# Nanobody substitutions against an Actinomycetota DUF861 protein

The target was a DUF861 domain-containing protein from Actinomycetota.

Target sequence: MPLTVAGITVTDPLGISLEVIGPKPNTLAGAPVESAHEIYAEGRLAIGVWEVTPGSFTTVKNGVSELMHFIAGSGTIVGNDGTTTLIAPGVVLITPDGWSGTWHVSETVRKVYAIVATG

Starting nanobody, numbered sequentially along the chain: QVQLVESGGGLVQAGGSLRLSCAASGATLSNFIMTWFRQAPGKEREFVAAVRWSSGSTTYLPSVKGRFTISRDNAKNTVYLQMSSLKPEDTAVYYCGGRDTASLLALIKSVYWGQGTQVTVSS

A model of the two together, with the target as the first chain:
Amino acid sequence: MPLTVAGITVTDPLGISLEVIGPKPNTLAGAPVESAHEIYAEGRLAIGVWEVTPGSFTTVKNGVSELMHFIAGSGTIVGNDGTTTLIAPGVVLITPDGWSGTWHVSETVRKVYAIVATG
Amino acid sequence: QVQLVESGGGLVQAGGSLRLSCAASGATLSNFIMTWFRQAPGKEREFVAAVRWSSGSTTYLPSVKGRFTISRDNAKNTVYLQMSSLKPEDTAVYYCGGRDTASLLALIKSVYWGQGTQVTVSS
């Protein structure tokens, strides 16, 4: 009987099919719609691939922190702390619990994400 | 468990009107965003309209704004899509969706879909 668990490999995160979730809750402009494919979810950790279509919206991290690895698309993220992140393939953004800001999506953004509940 | 049941689809002439209904059961909708999506043959599912249950705030696909109205009835736990000035390009299966926005980690499992109702607009 093995004493280990299987690893999970996703070889084509750019091409994986996503399930529609719906419009972003706090939309400022356009009609951005988010979709995702959950890869792993255990305990306080959720990992997957996510997309959002063009538009602008606000977000708040309350009770979670998130690591985002952008793999497609373009736009900007403006933190309420005054910092700006340019969305582009290869960029990593970490939004700790308590972070808030605004996204402006120009071309559909795809990311690999990890979310950890911090409560 | 949450169940969404659509009704009101059918065949209608261009320029006509239809009202779709989506009855929800199995949950309190207070944290939900309720939506209509549509899918024509060979096309991807397309967002049409949404209403945030708590505030009544709405969002529309630009091509339907002014022609379609989404609304909700709190007492009946029901969402409506009033469609007017219908065009042949509105022909699709219309799906009611609901997203429980209270769940931060269970994105996909927080989304519920109805079975769909066919709308056909003849020219």

Every structure and binding outcome here was predicted from a model of the interface, not measured.

## K109R + V111L

The first candidate combined K109R + V111L in the binder's CDR3 and was predicted to weaken binding relative to the starting design. Lys109 had only grazed target Glu38, while Val111 had rested against target Ile21. The variant could not be placed reliably, and neither substitution could be blamed individually. The starting design remained the incumbent.

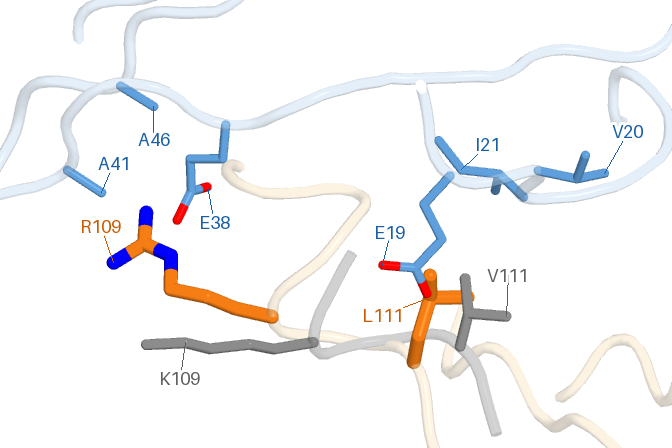
K109R + V111L is shown near target Glu19, Val20, Ile21 and Glu38, with old side chains gray, new ones orange and target residues blue. Only one of the repeated predictions is pictured each time, with dashes for its possible hydrogen bonds; the description keeps to bonds found in a majority of the models.

## R52W

The CDR2 substitution R52W left computed binding about the same. Tryptophan kept arginine's hydrogen bond to the backbone of target Pro25 and added contact with target Pro23. Binder Arg99 and Thr101 also gained contacts with this proline loop, but Leu104 lost target Val64, and Ile108 lost target Glu19 and Ile21. Gains and losses may have cancelled, and the substitution was not retained.

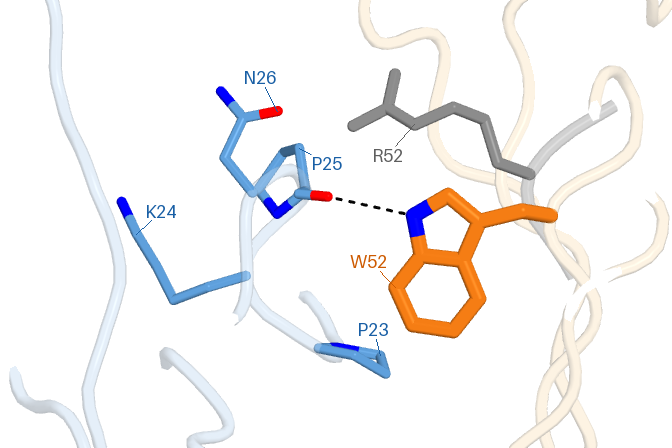
R52W is shown beside target Pro23, Lys24, Pro25 and Asn26.

## R99I

In CDR3, R99I was predicted to destabilize the complex severely. Arg99 had lain against target Ile21 and formed a salt bridge with target Glu34. Isoleucine is shorter, uncharged and branched next to the backbone, but without a dependable model of the variant, the contacts could not show which difference mattered.

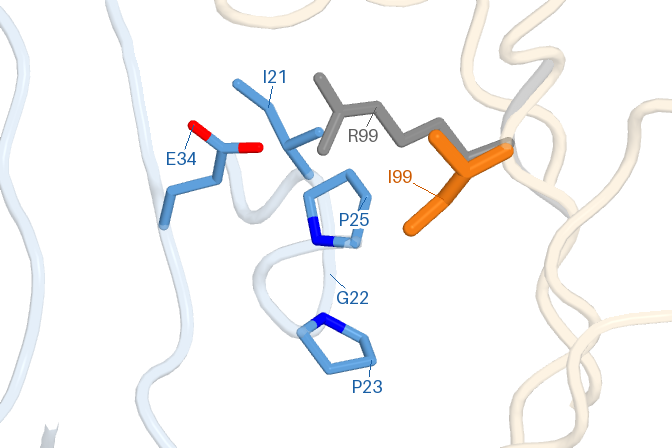
R99I is overlaid on the incumbent's pose near target Ile21, Pro23, Pro25 and Glu34.

## T101S

Computed binding went down with T101S. This CDR3 threonine had only brushed target Pro25, and serine removed just a methyl group. No convincing arrangement emerged for the variant, and so marginal a contact did not explain the loss.

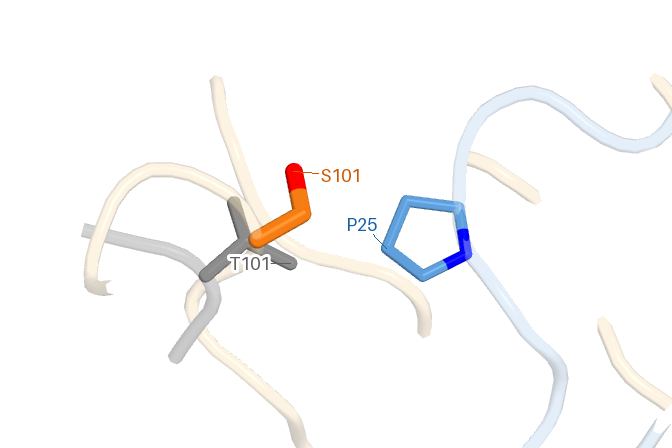
T101S is shown next to target Pro25.

## A50F

A50F, in CDR2, was predicted to be very harmful. The small methyl group of Ala50 had sat directly against target Pro23. The candidate had no trustworthy bound structure, but a phenyl ring plausibly needed more room than was available beside the proline.

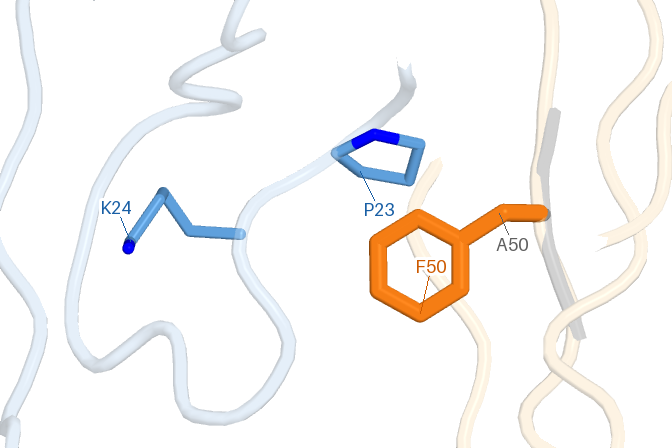
A50F is superimposed on the incumbent's pose beside target Pro23 and Lys24.

## R52W + T59I

Together, the CDR2 substitutions R52W + T59I were predicted to strengthen binding, and this candidate became the incumbent. Trp52 preserved the hydrogen bond to the target's Pro25 backbone while lying against Pro23, Pro25 and Thr27. Thr59 had scarcely reached target Gly30 and Ala31, whereas Ile59 settled against target Pro23 and Ala31.

Elsewhere, binder Arg99 gained a hydrogen bond to the target's Pro23 backbone and Thr101 met target Pro25, although binder Leu104, Leu105 and Ile108 lost contacts. Since R52W alone had been neutral, adding T59I made the difference, probably by covering more nonpolar surface. Whether it needed the tryptophan remained untested.

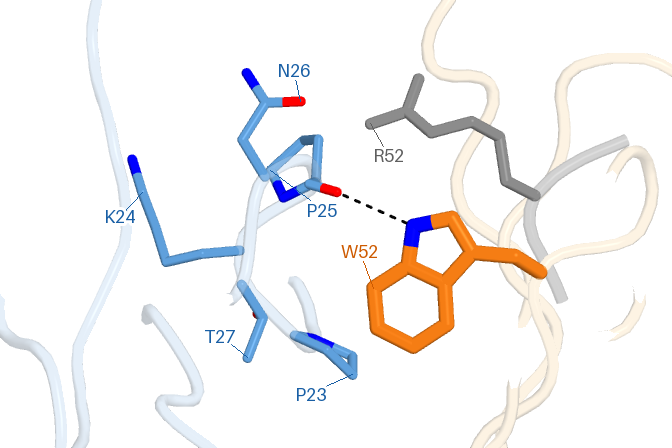
The R52W substitution is shown with target Pro23, Lys24, Pro25, Asn26 and Thr27.

## V111W

On the new incumbent, V111W sent computed binding sharply down. Val111 in CDR3 had made a compact hydrophobic contact with target Ile21. The tryptophan variant found no reliable placement, which suggested that the site could not accommodate a bulky indole.

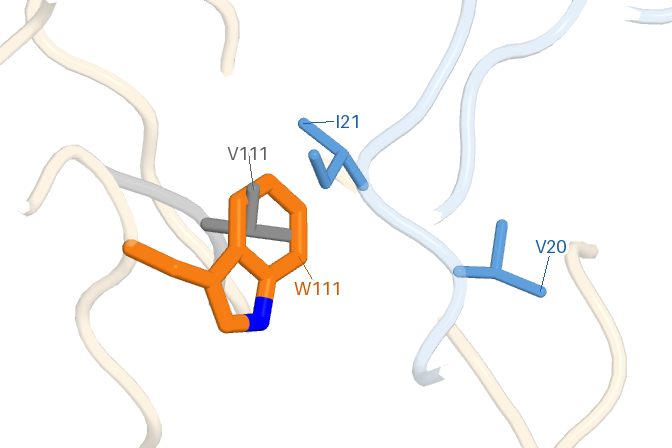
V111W is shown beside target Val20 and Ile21.

## D100N + V111R

The CDR3 pair D100N + V111R was predicted to weaken binding greatly. Asp100 had made no consistent contact with the target, while Val111 had leaned on target Ile21. The pair removed a negative charge and introduced a positive one beside a nonpolar residue. Its bound geometry was uncertain, and this candidate alone could not separate the effects.

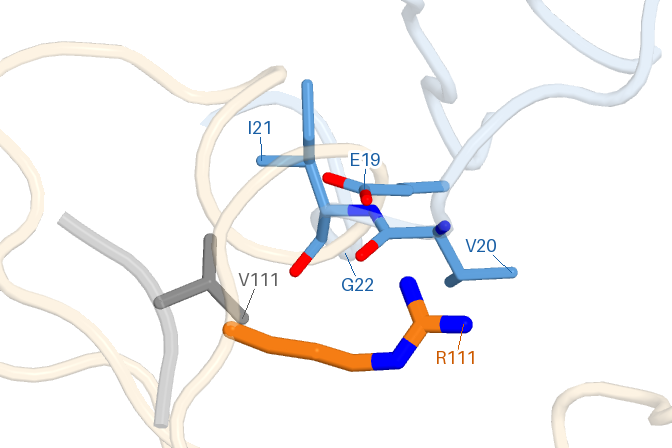
V111R is laid onto the incumbent's pose near target Glu19, Val20, Ile21 and Gly22.

## V111F

V111F was predicted to be strongly destabilizing. Valine's contact with target Ile21 gave way to a complex that could not be modelled with confidence. Together with the tryptophan result, this implied that hydrophobicity was not enough here and that size or shape mattered.

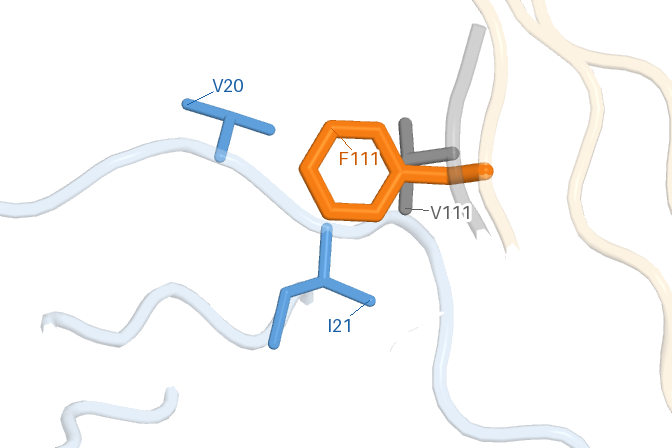
V111F is drawn with target Val20 and Ile21.

## W52Y

Exchanging aromatic rings in CDR2 through W52Y was predicted to be harmful. Tyrosine stayed against target Pro25 and hydrogen-bonded to target Thr27 and the Lys24 backbone, but gave up tryptophan's Pro23 contact and its bond to the Pro25 backbone. New contacts from binder Ala50, Leu105 and Ile108 did not compensate. The broader indole probably matched this loop better.

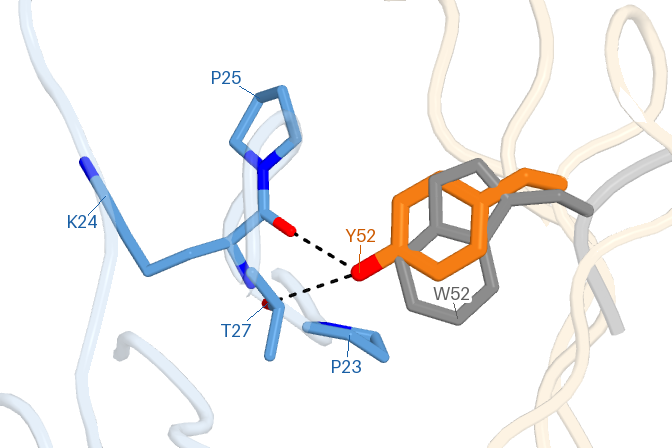
W52Y is shown among target Pro23, Lys24, Pro25 and Thr27.

## R99S

With R99S, computed binding fell steeply. In the incumbent, Arg99 had reached from CDR3 to touch target Ile21 and Pro25, hydrogen-bond to the Pro23 backbone and pair with Glu34. The variant's placement was unresolved, but a small polar serine seemed unlikely to fill that space.

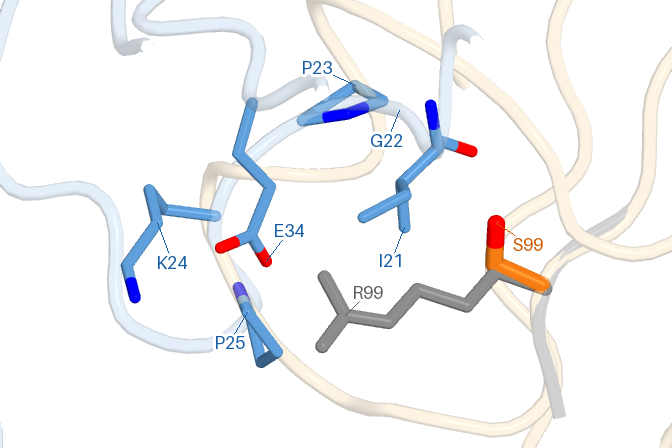
R99S is overlaid on the incumbent's pose beside target Ile21, Pro23, Pro25 and Glu34.

## W52D

W52D was predicted to destabilize the complex. Aspartate held no lasting contact where tryptophan had covered target Pro23, Pro25 and Thr27. Binder Ile59, Arg99 and Thr101 also lost interactions with those prolines, despite some gains elsewhere. A short carboxylate apparently offered too little surface for this largely nonpolar patch.

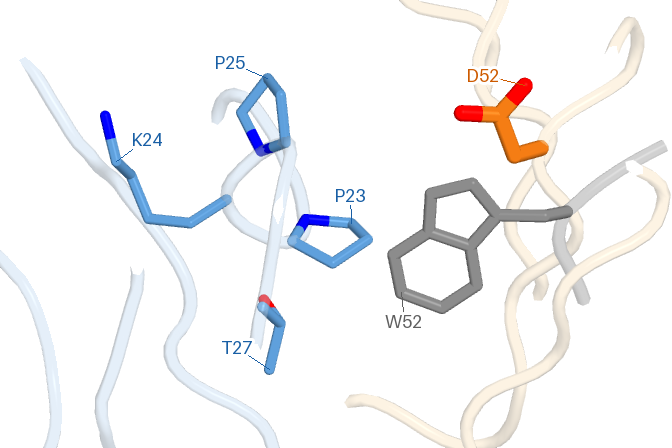
W52D is shown near target Pro23, Lys24, Pro25 and Thr27.

## L107V

Shortening a CDR3 side chain with L107V was predicted to be harmless, with no clear benefit. Valine maintained leucine's contact with target Ile21, suggesting that either aliphatic residue could serve there. The incumbent kept Leu107.

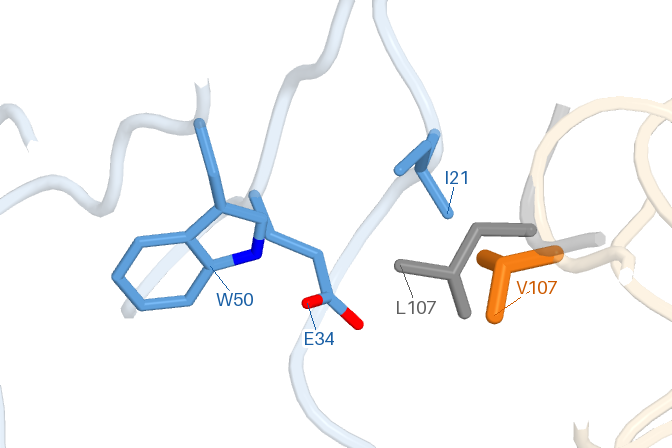
L107V is shown with target Ile21, Glu34 and Trp50.

## V111R

On its own, V111R lowered computed binding. Arginine still touched target Ile21, as valine had, and added a hydrogen bond to the target's Val20 backbone, so the contacts alone did not explain the decline. A cost of extra bulk would fit the other substitutions at this position. The larger drop with D100N + V111R suggested that D100N had added harm in that pairing.

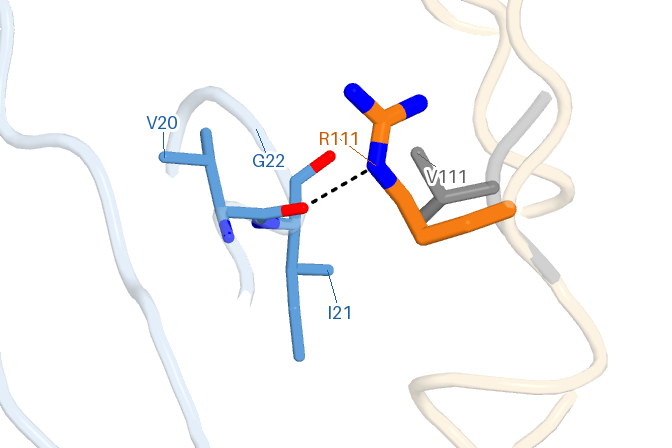
V111R is shown alongside target Val20, Ile21 and Gly22.

## R99L

R99L left predicted binding essentially unchanged. Leucine retained contact with target Ile21 but lost arginine's Glu34 salt bridge, Pro23 backbone hydrogen bond and Pro25 contact. The charge therefore appeared dispensable. Given the results for isoleucine and serine, the likelier requirement was enough nonpolar reach toward Ile21 without branching next to the backbone. Arg99 stayed in the incumbent.

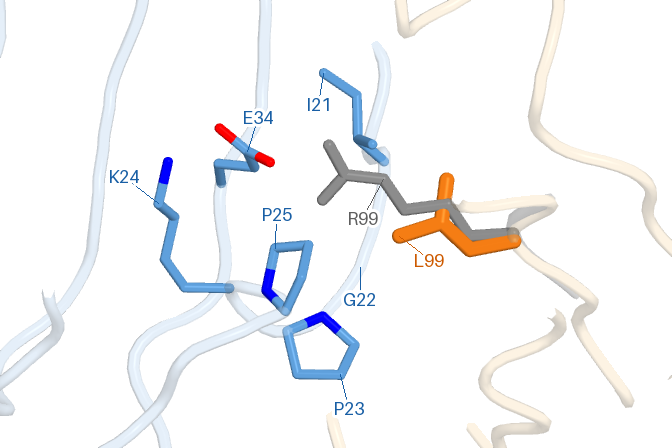
R99L is shown near target Ile21, Pro23, Pro25 and Glu34.

## I108L

The CDR3 substitution I108L was predicted to be helpful and was carried forward. In the incumbent, Ile108 had contacted target Glu19 and His37, whereas leucine met Glu19, Ile21 and Ala36. Because the side chains are isomers, the gain probably came from shape, with a branch farther from the backbone fitting these strand residues better.

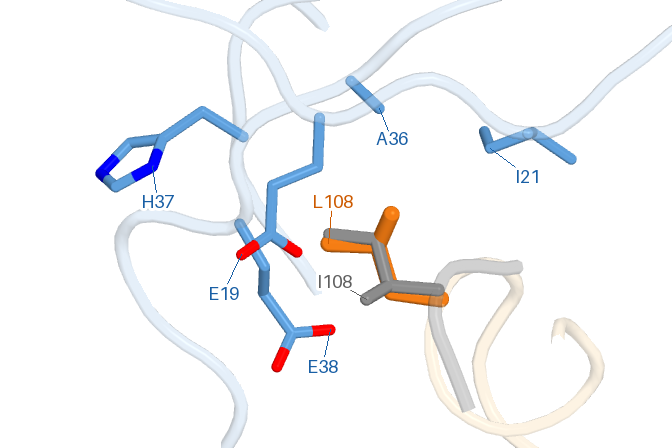
I108L is shown among target Glu19, Ile21, Ala36, His37 and Glu38.

## A106R

Computed binding went up with A106R, also in CDR3, and this candidate replaced the incumbent. Alanine had barely reached target Glu38. Arginine formed a salt bridge with that glutamate and lay along both it and target Ala41, while binder Leu105 regained contact with target Ile115. The long, positive side chain appeared to suit an acidic site that had been little used.

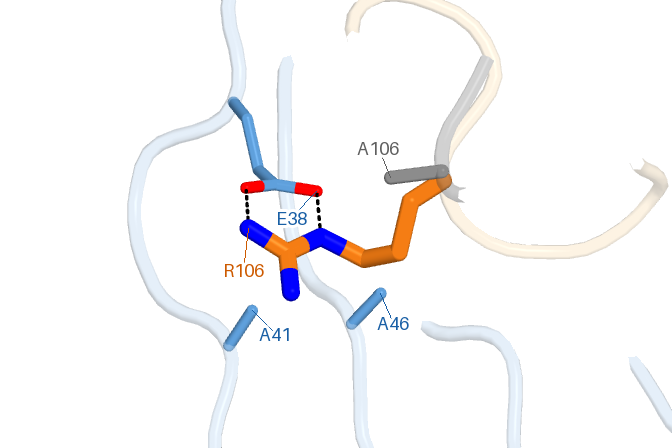
A106R is shown beside target Glu38, Ala41 and Ala46.

## R99N

R99N was predicted to weaken binding drastically and was not kept. Asparagine only skimmed target Ile21 and preserved none of arginine's interactions with target Pro23, Pro25 or Glu34. Since the similarly sized leucine had been tolerated, the result pointed to a need for nonpolar contact at this position.

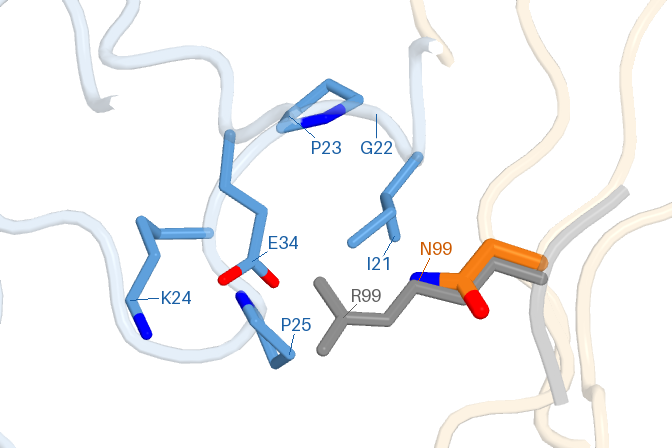
R99N is drawn with target Ile21, Pro23, Pro25 and Glu34.

## R52W + T59I + A106R + I108L

The best design overall carried R52W + T59I + A106R + I108L. It was predicted to bind far better than the starting nanobody, and its interface was modelled with confidence.

Final sequence: QVQLVESGGGLVQAGGSLRLSCAASGATLSNFIMTWFRQAPGKEREFVAAVWWSSGSTIYLPSVKGRFTISRDNAKNTVYLQMSSLKPEDTAVYYCGGRDTASLLRLLKSVYWGQGTQVTVSS

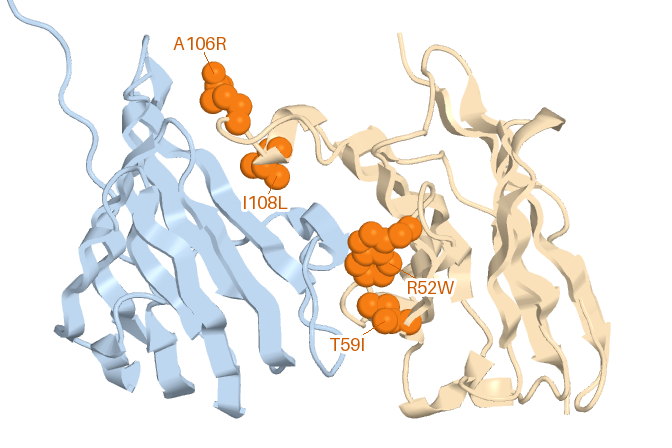
The whole final complex is shown with the target pale blue, the binder pale orange and the side chains that differ from the start as orange spheres.

## What the predictions favored

The predictions favored a largely nonpolar binder surface over the target's Val20, Ile21 and the loop containing Pro23 and Pro25. The binder's framework supplied part of it: Phe37 met target Val20 and Val33, Phe47 met Pro23, Ala31 and Val33, and Trp113 met Val20. Ile33 and Thr35 in CDR1 lay against the proline loop. None of these binder positions was varied, so their tolerance remained unknown.

In CDR2, the preferred combination was Trp52, offering a broad ring and a hydrogen bond to the target backbone, with the aliphatic Ile59 and a small residue at position 50. In CDR3, target Ile21 was best surrounded by arginine or leucine at 99, leucine or valine at 107, leucine at 108 and valine at 111. A positive charge was predicted to help at binder position 106, within reach of target Glu38.

The predictions argued against phenylalanine at binder position 50, tyrosine or aspartate at 52, isoleucine or short polar residues at 99, serine at 101, and aromatic residues or arginine at 111. New hydrogen bonds did not by themselves raise computed binding, which more often appeared to follow how well a side chain's size and shape matched the target's nonpolar surface.